Biochemist: The target is a HicA family toxin from a type II toxin-antitoxin system of a Phycisphaerales bacterium, and the binder is an antibody Fv.

Target: MPLPKGLRPRQVVRALQRAGWTVARQAGGHLILSKPGRRPIPVPQHKTIKTGLLRRIIVEAGLTVDEFNDLR

Starting design: VH: QVQLVESGGGSVQPGRSLRLSCEASGFTFSKYAMHWVRQPPGKGLEWVSSINSDGSNTAYADSVKGRFTISRDNARNSLYLQMNSLRLEDTAFYYCAKTYHPSTSLFGYIDYWGQGTLVTVSS VL: QSVLTQPPSASGTPGQRVTISCSGSSSNVDIDNVYWYQQLPGTAPKLLIYRTSNRASGVPDRFSGSRSGTSASLAISGLRSEDEADYYCAALSDSLNSPYVFGTGTKVTVL

The two are predicted to dock like this:
Amino acid sequence: MPLPKGLRPRQVVRALQRAGWTVARQAGGHLILSKPGRRPIPVPQHKTIKTGLLRRIIVEAGLTVDEFNDLR
Amino acid sequence: QVQLVESGGGSVQPGRSLRLSCEASGFTFSKYAMHWVRQPPGKGLEWVSSINSDGSNTAYADSVKGRFTISRDNARNSLYLQMNSLRLEDTAFYYCAKTYHPSTSLFGYIDYWGQGTLVTVSS
Amino acid sequence: QSVLTQPPSASGTPGQRVTISCSGSSSNVDIDNVYWYQQLPGTAPKLLIYRTSNRASGVPDRFSGSRSGTSASLAISGLRSEDEADYYCAALSDSLNSPYVFGTGTKVTVL
């Protein structure tokens, strides 16, 4: 499955929230998402999310690309 | 060869209860979120309730909160909807539905629907 | 109270192209990822389009989905009598309490 291109921060954060993550705080132009038992995930809030960063976010969230695409 | 077969519909008076069942086959039921969606005769689709793969999370439409309870028995490949304090506006076909991808989330698009079972609430 | 608005009806003659719009009423409905369902008379809904433009397995290529601005569209090219049905769009809700929002439905008539 190909990764989506050009996602806005809102789209990424929403998918993570649907996967059970919460926005814990904002720091340095990033929203910091947390989930019990997992390392926090920083998401830039002011620019388009490039595919390399998106892949890392998906992996850190414990999702497959297909699961992420169903949640976004 | 996914199959979802709903049962337990019928005619009841307001204030009574019914329990709907949905028997699933053709996929690993325990890995999928499941949903109930209803459709009043001649009208549109309305989401009712969802349950995630292990049953740890549930969600309900505001119109049914406190009256309906979704549950599942993964050993029996079965989904249930307990409907208490039924009202005239609960009259509808009730569809059992599954998400396309296995997931521990309540979310995901529905790819398969059962045939529906009719619930009629009238005095 | 999220709603996806569709025209109540659409019609065409055999061979024509029919389009059905689906629009959100506010920013609390995300139409970036829209699903389309076909419901033939007396049957359960069937998935046609997922994630805006992807055809489900077995769906003819005369069905297509697209998005423009705040609106999604289903197009049926080469309209056939068997396409006479109700069509619903759907999207995931921004609310974690309601994972689905369905459109109001469009009845397609083949003249």
């Amino acid at each position: 499955m190909p990764l989506p291109k050009g996602l806005r921060p809102r789209q990424v954060v929403r998918a993570l929230q649907r996967a059970g993550w919460t926005v814990a705080r904002q720091a340095g132009g990033h929203l910091i998402l947390s989930k019990p038992g997992r390392r926090p995930i920083p998401v830039p809030q002011h620019k388009t999310i490039k595919t390399g960063l998106l892949r890392r976010i998906i992996v850190e969230a414990g999702l497959t690309v297909d699961e992420f695409n169903d949640l976004r | 060869q996914v199959q979802l077969v709903e049962s337990g519909g019928g005619s009841v008076q307001p204030g009574r209860s019914l329990r709907l069942s949905c028997e699933a086959s053709g996929f690993t039921f325990s890995k999928y979120a499941m949903h109930w969606v209803r459709q009043p005769p001649g009208k549109g689709l309305e989401w009712v309730s969802s349950i995630n793969s292990d049953g740890s999370n549930t969600a309900y439409a505001d119109s049914v909160k406190g009256r309906f309870t979704i549950s599942r028995d993964n050993a029996r490949n079965s989904l249930y909807l307990q409907m208490n304090s039924l009202r005239l506006e609960d009259t509808a076909f009730y569809y059992c539905a599954k998400t396309y991808h296995p997931s521990t989330s309540l979310f995901g698009y529905i790819d398969y629907w059962g045939q529906g079972t009719l619930v009629t609430v009238s005095s | 109270q999220s709603v996806l608005t569709q025209p109540p009806s659409a019609s065409g003659t055999p061979g024509q192209r029919v389009t059905i719009s689906c629009s959100g009423s506010s920013s609390n409905v995300d139409i970036d990822n829209v699903y389309w369902y076909q419901q033939l008379p007396g049957t359960a809904p069937k998935l046609l389009i997922y994630r805006t433009s992807n055809r489900a397995s077995g769906v003819p290529d005369r069905f297509s989905g697209s998005r423009s601005g705040t609106s999604a569209s289903l197009a049926i090219s080469g309209l056939r009598s068997e396409d006479e049905a109700d069509y619903y769009c759907a999207a995931l809700s921004d609310s974690l309490n309601s994972p689905y929002v369905f459109g109001t439905g469009t009845k397609v008539t083949v003249l």

How does it sit?

Structural biologist: All structures and binding effects here are computed, not measured. Numbering runs sequentially along each chain. Heavy-chain CDR-H3 spans the target's Arg18 and its acidic Asp66 and Asp70. Light-chain CDR-L3 lies against the helix carrying Arg14 and Arg18, while CDR-L1 and CDR-L2 reach the target's C-terminal end.

Biochemist: The first trial is heavy-chain F107I, in CDR-H3, where the phenylalanine rests against the target's Arg18. Is it predicted to strengthen or weaken binding?

Structural biologist: To weaken it. The variant finds no reliable placement on the target. Isoleucine branches right beside the backbone, which may suit this loop poorly.

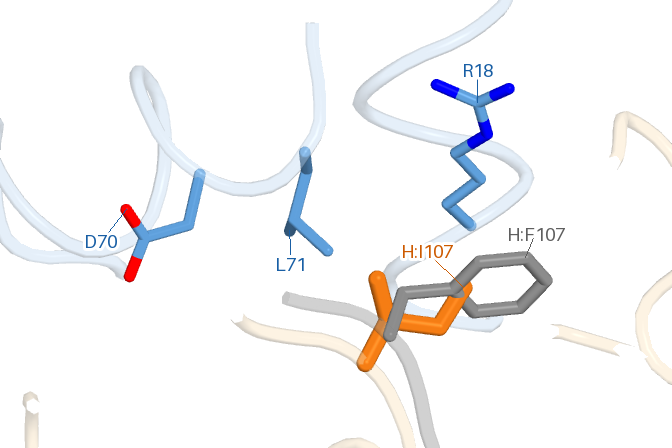
Heavy-chain F107I near target Arg18, Asp70 and Leu71, with the old side chain gray, the new one orange and target residues blue. These views use one predicted model apiece and draw its polar contacts as dashes; some don't hold up in repeat predictions, and the text doesn't count them.

Biochemist: Light-chain Ser93, in CDR-L3, hydrogen-bonds to the target's Arg18 through its backbone. Where is S93E predicted to land relative to the running best, still the starting design?

Structural biologist: Below it, with no dependable docked arrangement. Glutamate might seem a natural partner for arginine, but a longer, charged side chain may disturb the backbone that makes the contact.

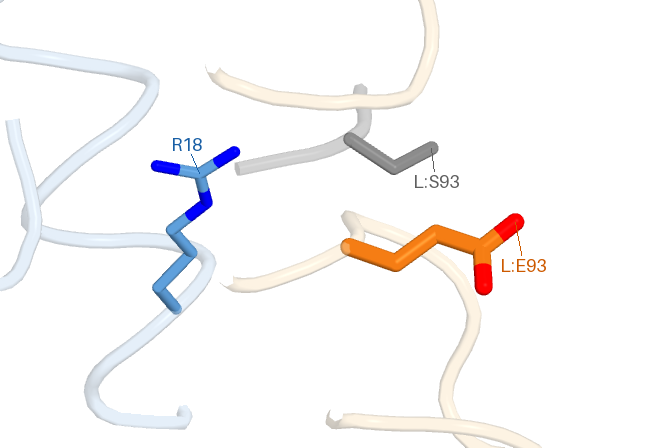
Light-chain S93E beside target Arg18.

Biochemist: Heavy-chain Tyr109, in CDR-H3, leans on the target's Asp70. Is Y109L a stronger or weaker predicted binder than the running best?

Structural biologist: Neither; it comes out about equal. Leucine touches Asp70 too, so the aromatic ring and hydroxyl seem to add little.

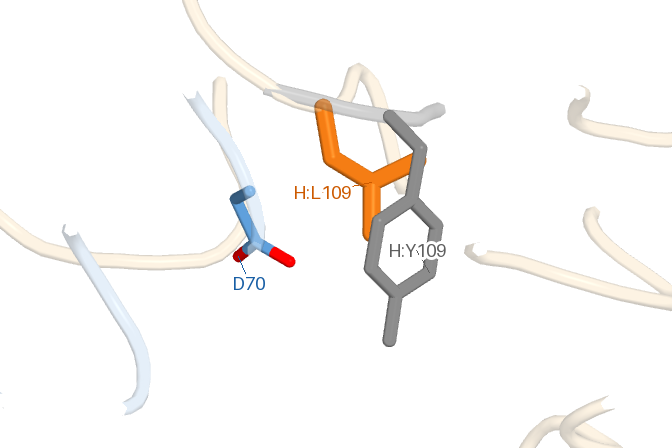
Heavy-chain Y109L beside target Asp70.

Biochemist: Heavy-chain Y109R replaces that same tyrosine against Asp70. True or false: it weakens predicted binding.

Structural biologist: False, predicted binding strengthens, and this becomes the running best. Arginine stays against Asp70 and forms salt bridges with it and Asp66, probably supplying the charge this acidic helix favors. Elsewhere, hydrogen bonds appear from heavy-chain Ser103 and Thr104 to the target's Glu67 and Lys35, respectively, and from light-chain Arg51 to the Asp66 backbone.

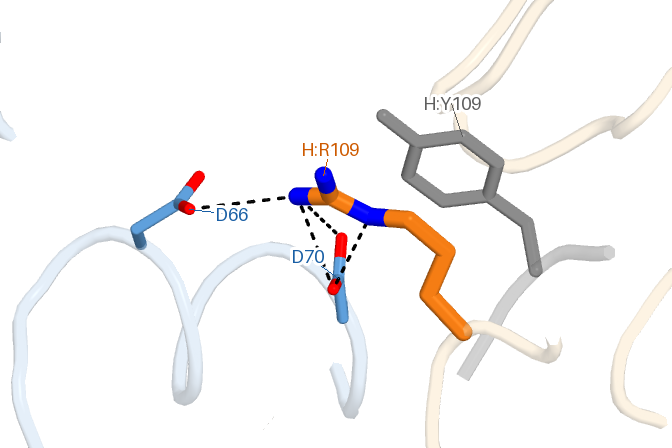
Heavy-chain Y109R with target Asp66 and Asp70.

Biochemist: Light-chain Leu96, in CDR-L3, touches the target's Gln17. Is L96F a predicted improvement or a regression?

Structural biologist: Neither; it performs on par and is not kept. The ring reaches Arg18 as well as Gln17, but the extra contact brings no evident benefit.

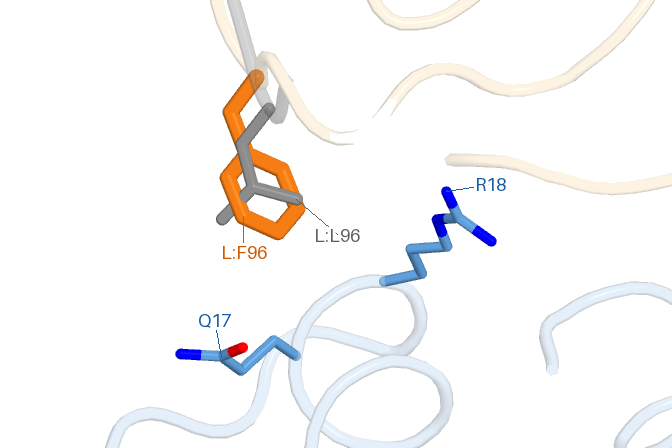
Light-chain L96F with target Gln17 and Arg18.

Biochemist: Heavy-chain R109K swaps the arginine bridging the target's Asp66 and Asp70 for lysine. Should that strengthen or weaken binding?

Structural biologist: It is predicted to weaken it. Lysine holds Asp70 but not Asp66, and light-chain Arg51 loses its bonds to Asp66 too. Arginine's broad guanidinium group can probably span both carboxylates where a single amino group cannot.

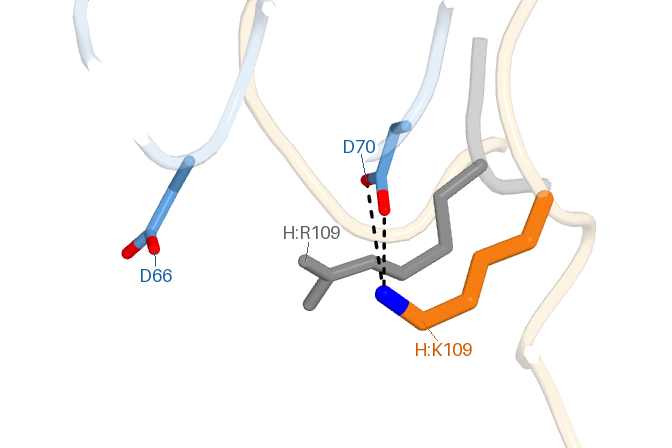
Heavy-chain R109K with target Asp66 and Asp70.

Biochemist: In the running best, heavy-chain Phe107 only grazes the target's Arg18 and Leu71. Where does F107L land in the predictions?

Structural biologist: Above the running best, so it is carried forward. Leucine settles against Arg18, although light-chain Leu96 loses contact with Gln17. Shape probably matters: leucine is smaller than phenylalanine and branches farther out than isoleucine, though isoleucine was tried before Y109R was present.

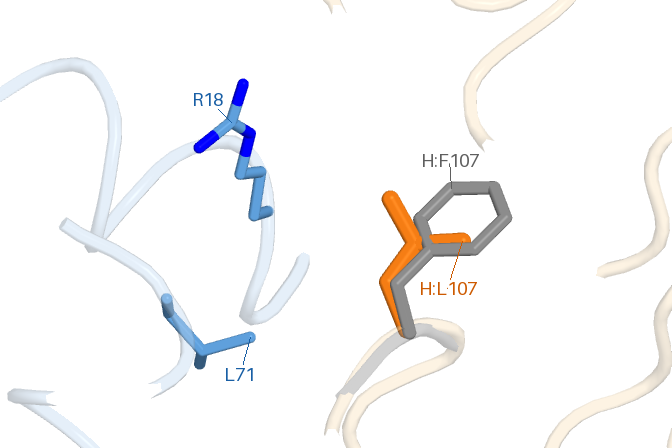
Heavy-chain F107L with target Arg18 and Leu71.

Biochemist: Heavy-chain Ser105, in CDR-H3, now sits against the target's Ala19 and hydrogen-bonds to Glu67. Is S105F expected to be a stronger binder or a weaker one?

Structural biologist: A much weaker one. The ring touches Ala19, Leu63 and Leu71, and heavy-chain His101 gains a hydrogen bond to Asp66. But the serine's bond disappears, along with those from heavy-chain Ser103 to Glu67, heavy-chain Thr104 to Lys35 and light-chain Arg51 to the Asp66 backbone. The bulk seems to displace a polar network worth more than the hydrophobic contact.

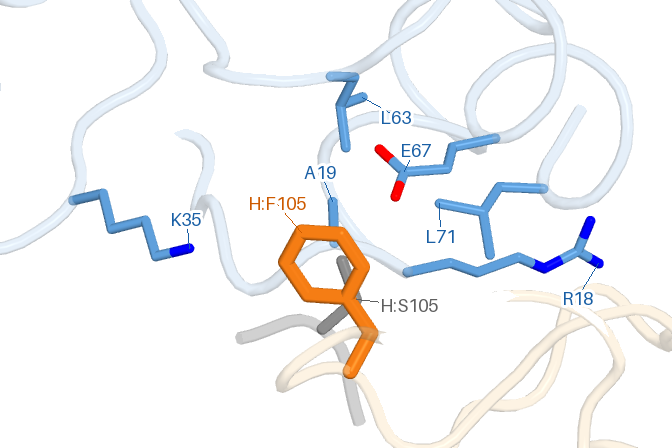
Heavy-chain S105F among target Arg18, Ala19, Lys35, Leu63, Glu67 and Leu71.

Biochemist: Light-chain Tyr50 is a framework residue that just brushes the target's Asp70. True or false: Y50V weakens predicted binding.

Structural biologist: True. Valine makes no lasting target contact, and heavy-chain Thr104 loses its bond to Lys35. The tyrosine may support the neighboring loops, since its own contact explains little.

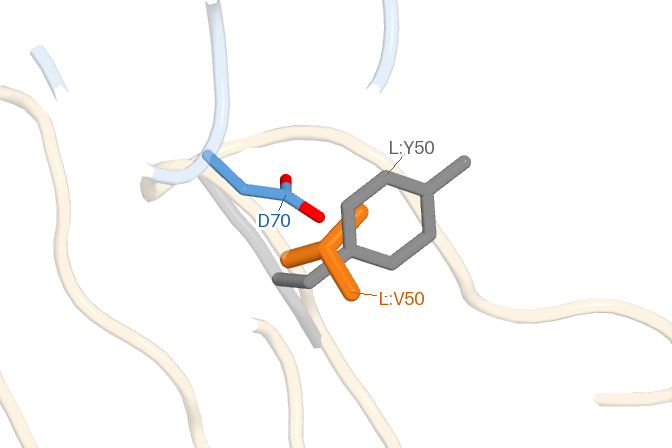
Light-chain Y50V near target Asp70.

Biochemist: Light-chain Asn33, in CDR-L1, hydrogen-bonds to the backbone of the target's Asn69 and Asp70. Is N33D a predicted improvement or a regression?

Structural biologist: A large regression, with no trustworthy binding mode. Aspartate lacks the amide that can donate hydrogen bonds to backbone carbonyls, and it probably brings negative charge too near Asp70.

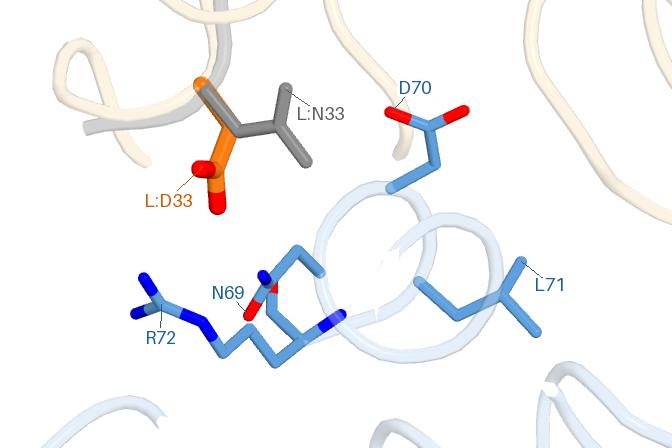
Light-chain N33D, laid onto the earlier design's pose, with target Asn69, Asp70, Leu71 and Arg72.

Biochemist: Light-chain Y50H puts a different ring where tyrosine skims the target's Asp70. Is it predicted to strengthen or weaken binding?

Structural biologist: To weaken it. Histidine makes similarly marginal contact, but light-chain Arg51 loses its hydrogen bond to the Asp66 backbone. A smaller ring may brace its neighbors less well.

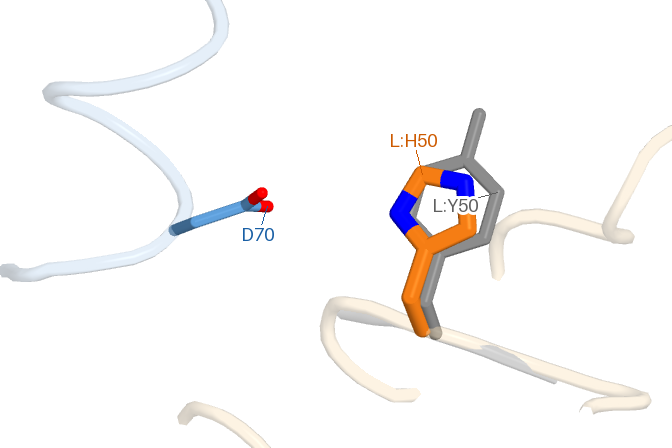
Light-chain Y50H near target Asp70.

Biochemist: Heavy-chain His101, in CDR-H3, lies against the target's Asp66 and Glu67 and hydrogen-bonds to Asp70. Where is H101Q expected to land relative to the running best?

Structural biologist: Far below it. Glutamine hydrogen-bonds to Thr64 and Asp66 instead, giving up the ring's packing and the Asp70 bond. Light-chain Leu96 regains Gln17, but light-chain Asn33 loses the Asn69 backbone. The flat imidazole apparently fits this helix better than a flexible amide.

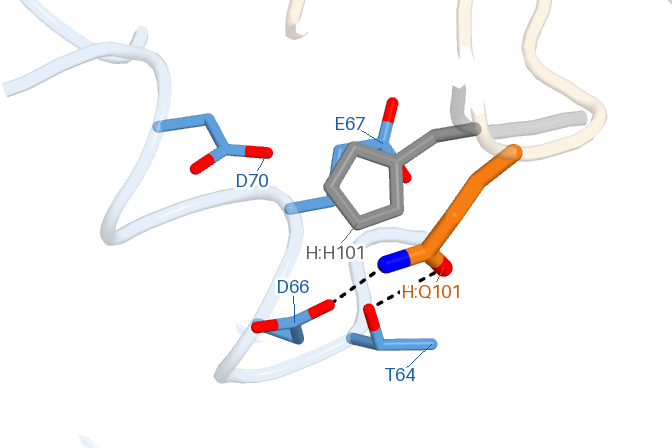
Heavy-chain H101Q with target Thr64, Asp66, Glu67 and Asp70.

Biochemist: Heavy-chain Thr104, in CDR-H3, hydrogen-bonds to the target's Lys35. Which better describes T104D in the predictions, a stronger binder or a weaker one?

Structural biologist: A stronger one, and the new running best. Aspartate forms salt bridges with Lys35 and Arg38, and its backbone hydrogen-bonds to Lys35. Heavy-chain Leu107 also gains a backbone-to-backbone bond with Arg18, and light-chain Arg51 closes against Asp70. Negative charge likely complements this basic target loop.

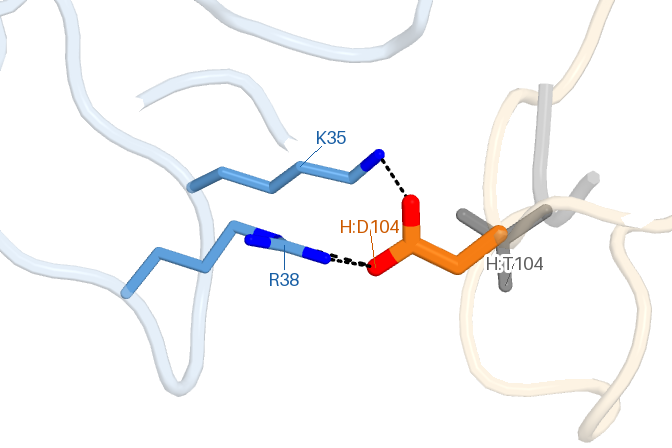
Heavy-chain T104D with target Lys35 and Arg38.

Biochemist: Next door, heavy-chain S105D replaces the serine that touches the target's Ala19 and bonds to Glu67. True or false: it makes a weaker predicted binder.

Structural biologist: True, by a wide margin. Aspartate still touches Ala19 but puts its charge close to Glu67, and repulsion probably unsettles the loop. The backbone bonds of heavy-chain Asp104 and Leu107 go, as does light-chain Arg51's packing against Asp70. A new bond from light-chain Tyr35 to the Asp70 backbone does not compensate.

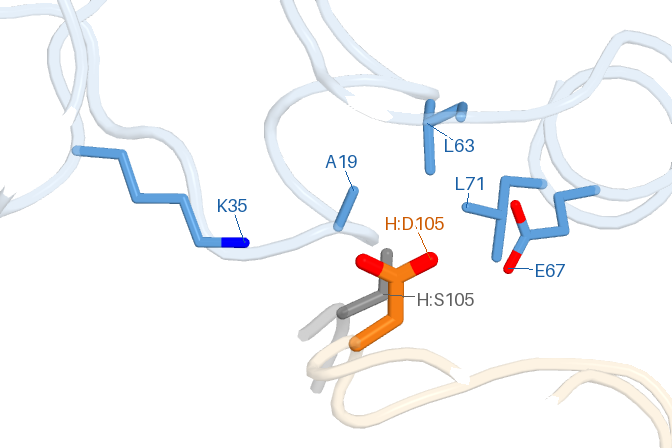
Heavy-chain S105D among target Ala19, Lys35, Leu63, Glu67 and Leu71.

Biochemist: Light-chain Y50R puts a positive charge where tyrosine has only a glancing contact with the target's Asp70. Is that a predicted improvement or a regression?

Structural biologist: A large regression. The new arginine forms salt bridges with Asp66 and Asp70, but heavy-chain Arg109 loses its own to both, and heavy-chain Asp104 loses its backbone bond to Lys35. That happens despite new hydrogen bonds from heavy-chain His101 to Asp66, and from heavy-chain Arg109 and light-chain Tyr35 to Asp70. The arginines seem to compete for the same partners, while any support from the tyrosine is gone.

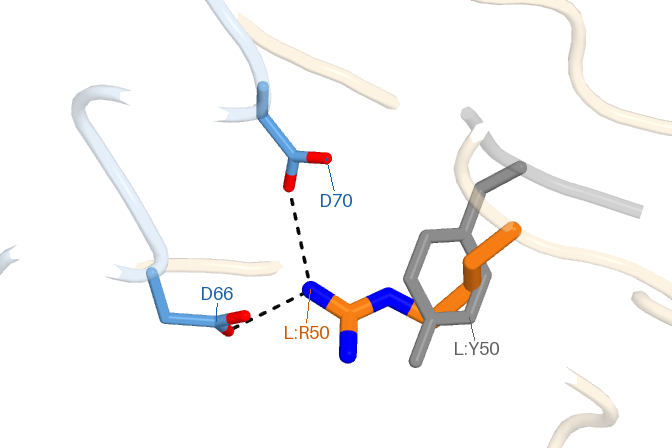
Light-chain Y50R with target Asp66 and Asp70.

Biochemist: Heavy-chain R109P replaces the arginine paired with the target's Asp66 and Asp70. Is it predicted to strengthen or weaken binding?

Structural biologist: To weaken it greatly, leaving no convincing placement. Proline removes the charge and restricts the backbone. Since uncharged tyrosine and leucine both allow docking, distortion of CDR-H3 probably contributes.

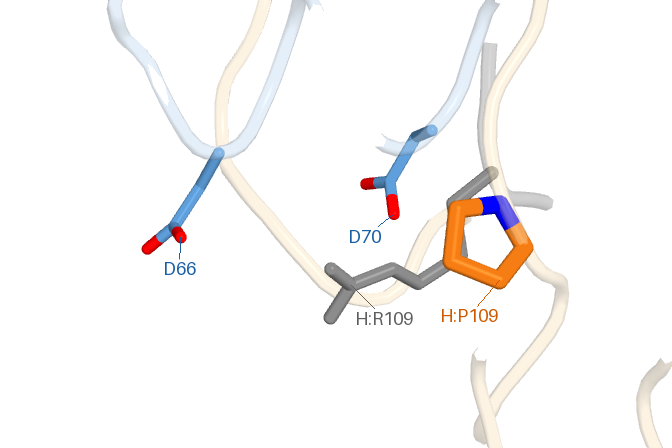
Heavy-chain R109P near target Asp66 and Asp70.

Biochemist: Which design is best overall?

Structural biologist: The one carrying the heavy-chain mutations T104D+F107L+Y109R, with the light chain unchanged. Its predicted binding is far better than the starting design's, though the modelled interface is only moderately certain.

Final design: VH: QVQLVESGGGSVQPGRSLRLSCEASGFTFSKYAMHWVRQPPGKGLEWVSSINSDGSNTAYADSVKGRFTISRDNARNSLYLQMNSLRLEDTAFYYCAKTYHPSDSLLGRIDYWGQGTLVTVSS VL: QSVLTQPPSASGTPGQRVTISCSGSSSNVDIDNVYWYQQLPGTAPKLLIYRTSNRASGVPDRFSGSRSGTSASLAISGLRSEDEADYYCAALSDSLNSPYVFGTGTKVTVL

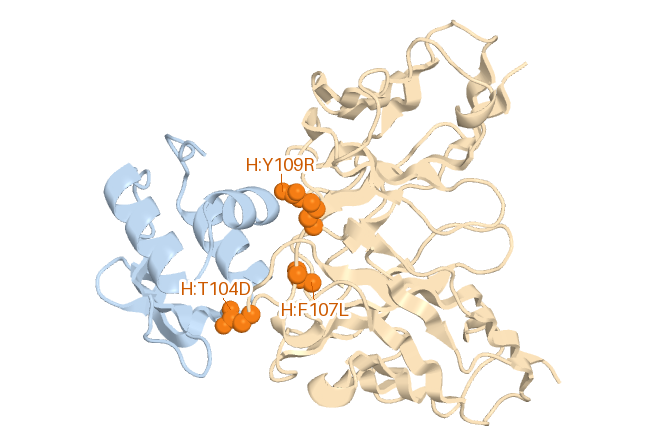
The whole final complex, with the target pale blue, the binder pale orange and the side chains that differ from the start as orange spheres.

Biochemist: So what does this target want from a binder?

Structural biologist: The predictions favor charges matched to each patch. The target's acidic Asp66, Glu67 and Asp70 suit arginine at heavy-chain 109, histidine at heavy-chain 101 and small hydrogen-bonding serines at heavy-chain 103 and 105, joined by light-chain Arg51 and the amide of light-chain Asn33. Its basic Lys35 and Arg38 suit aspartate at heavy-chain 104.

The target's Arg18 favors leucine at heavy-chain 107 and takes backbone bonds from that residue and light-chain Leu92 and Ser93. Light-chain Asp30 pairs with Arg14, and light-chain Asp94 with Arg10, Arg14 and Arg18, though no trial tests either aspartate.

The predictions argue against acids at heavy-chain 105 and light-chain 33 or 93, bulk at heavy-chain 105, isoleucine at heavy-chain 107, and lysine or proline at heavy-chain 109. They also favor keeping light-chain Tyr50 despite its faint contact, and avoiding an extra arginine that competes for acids already paired.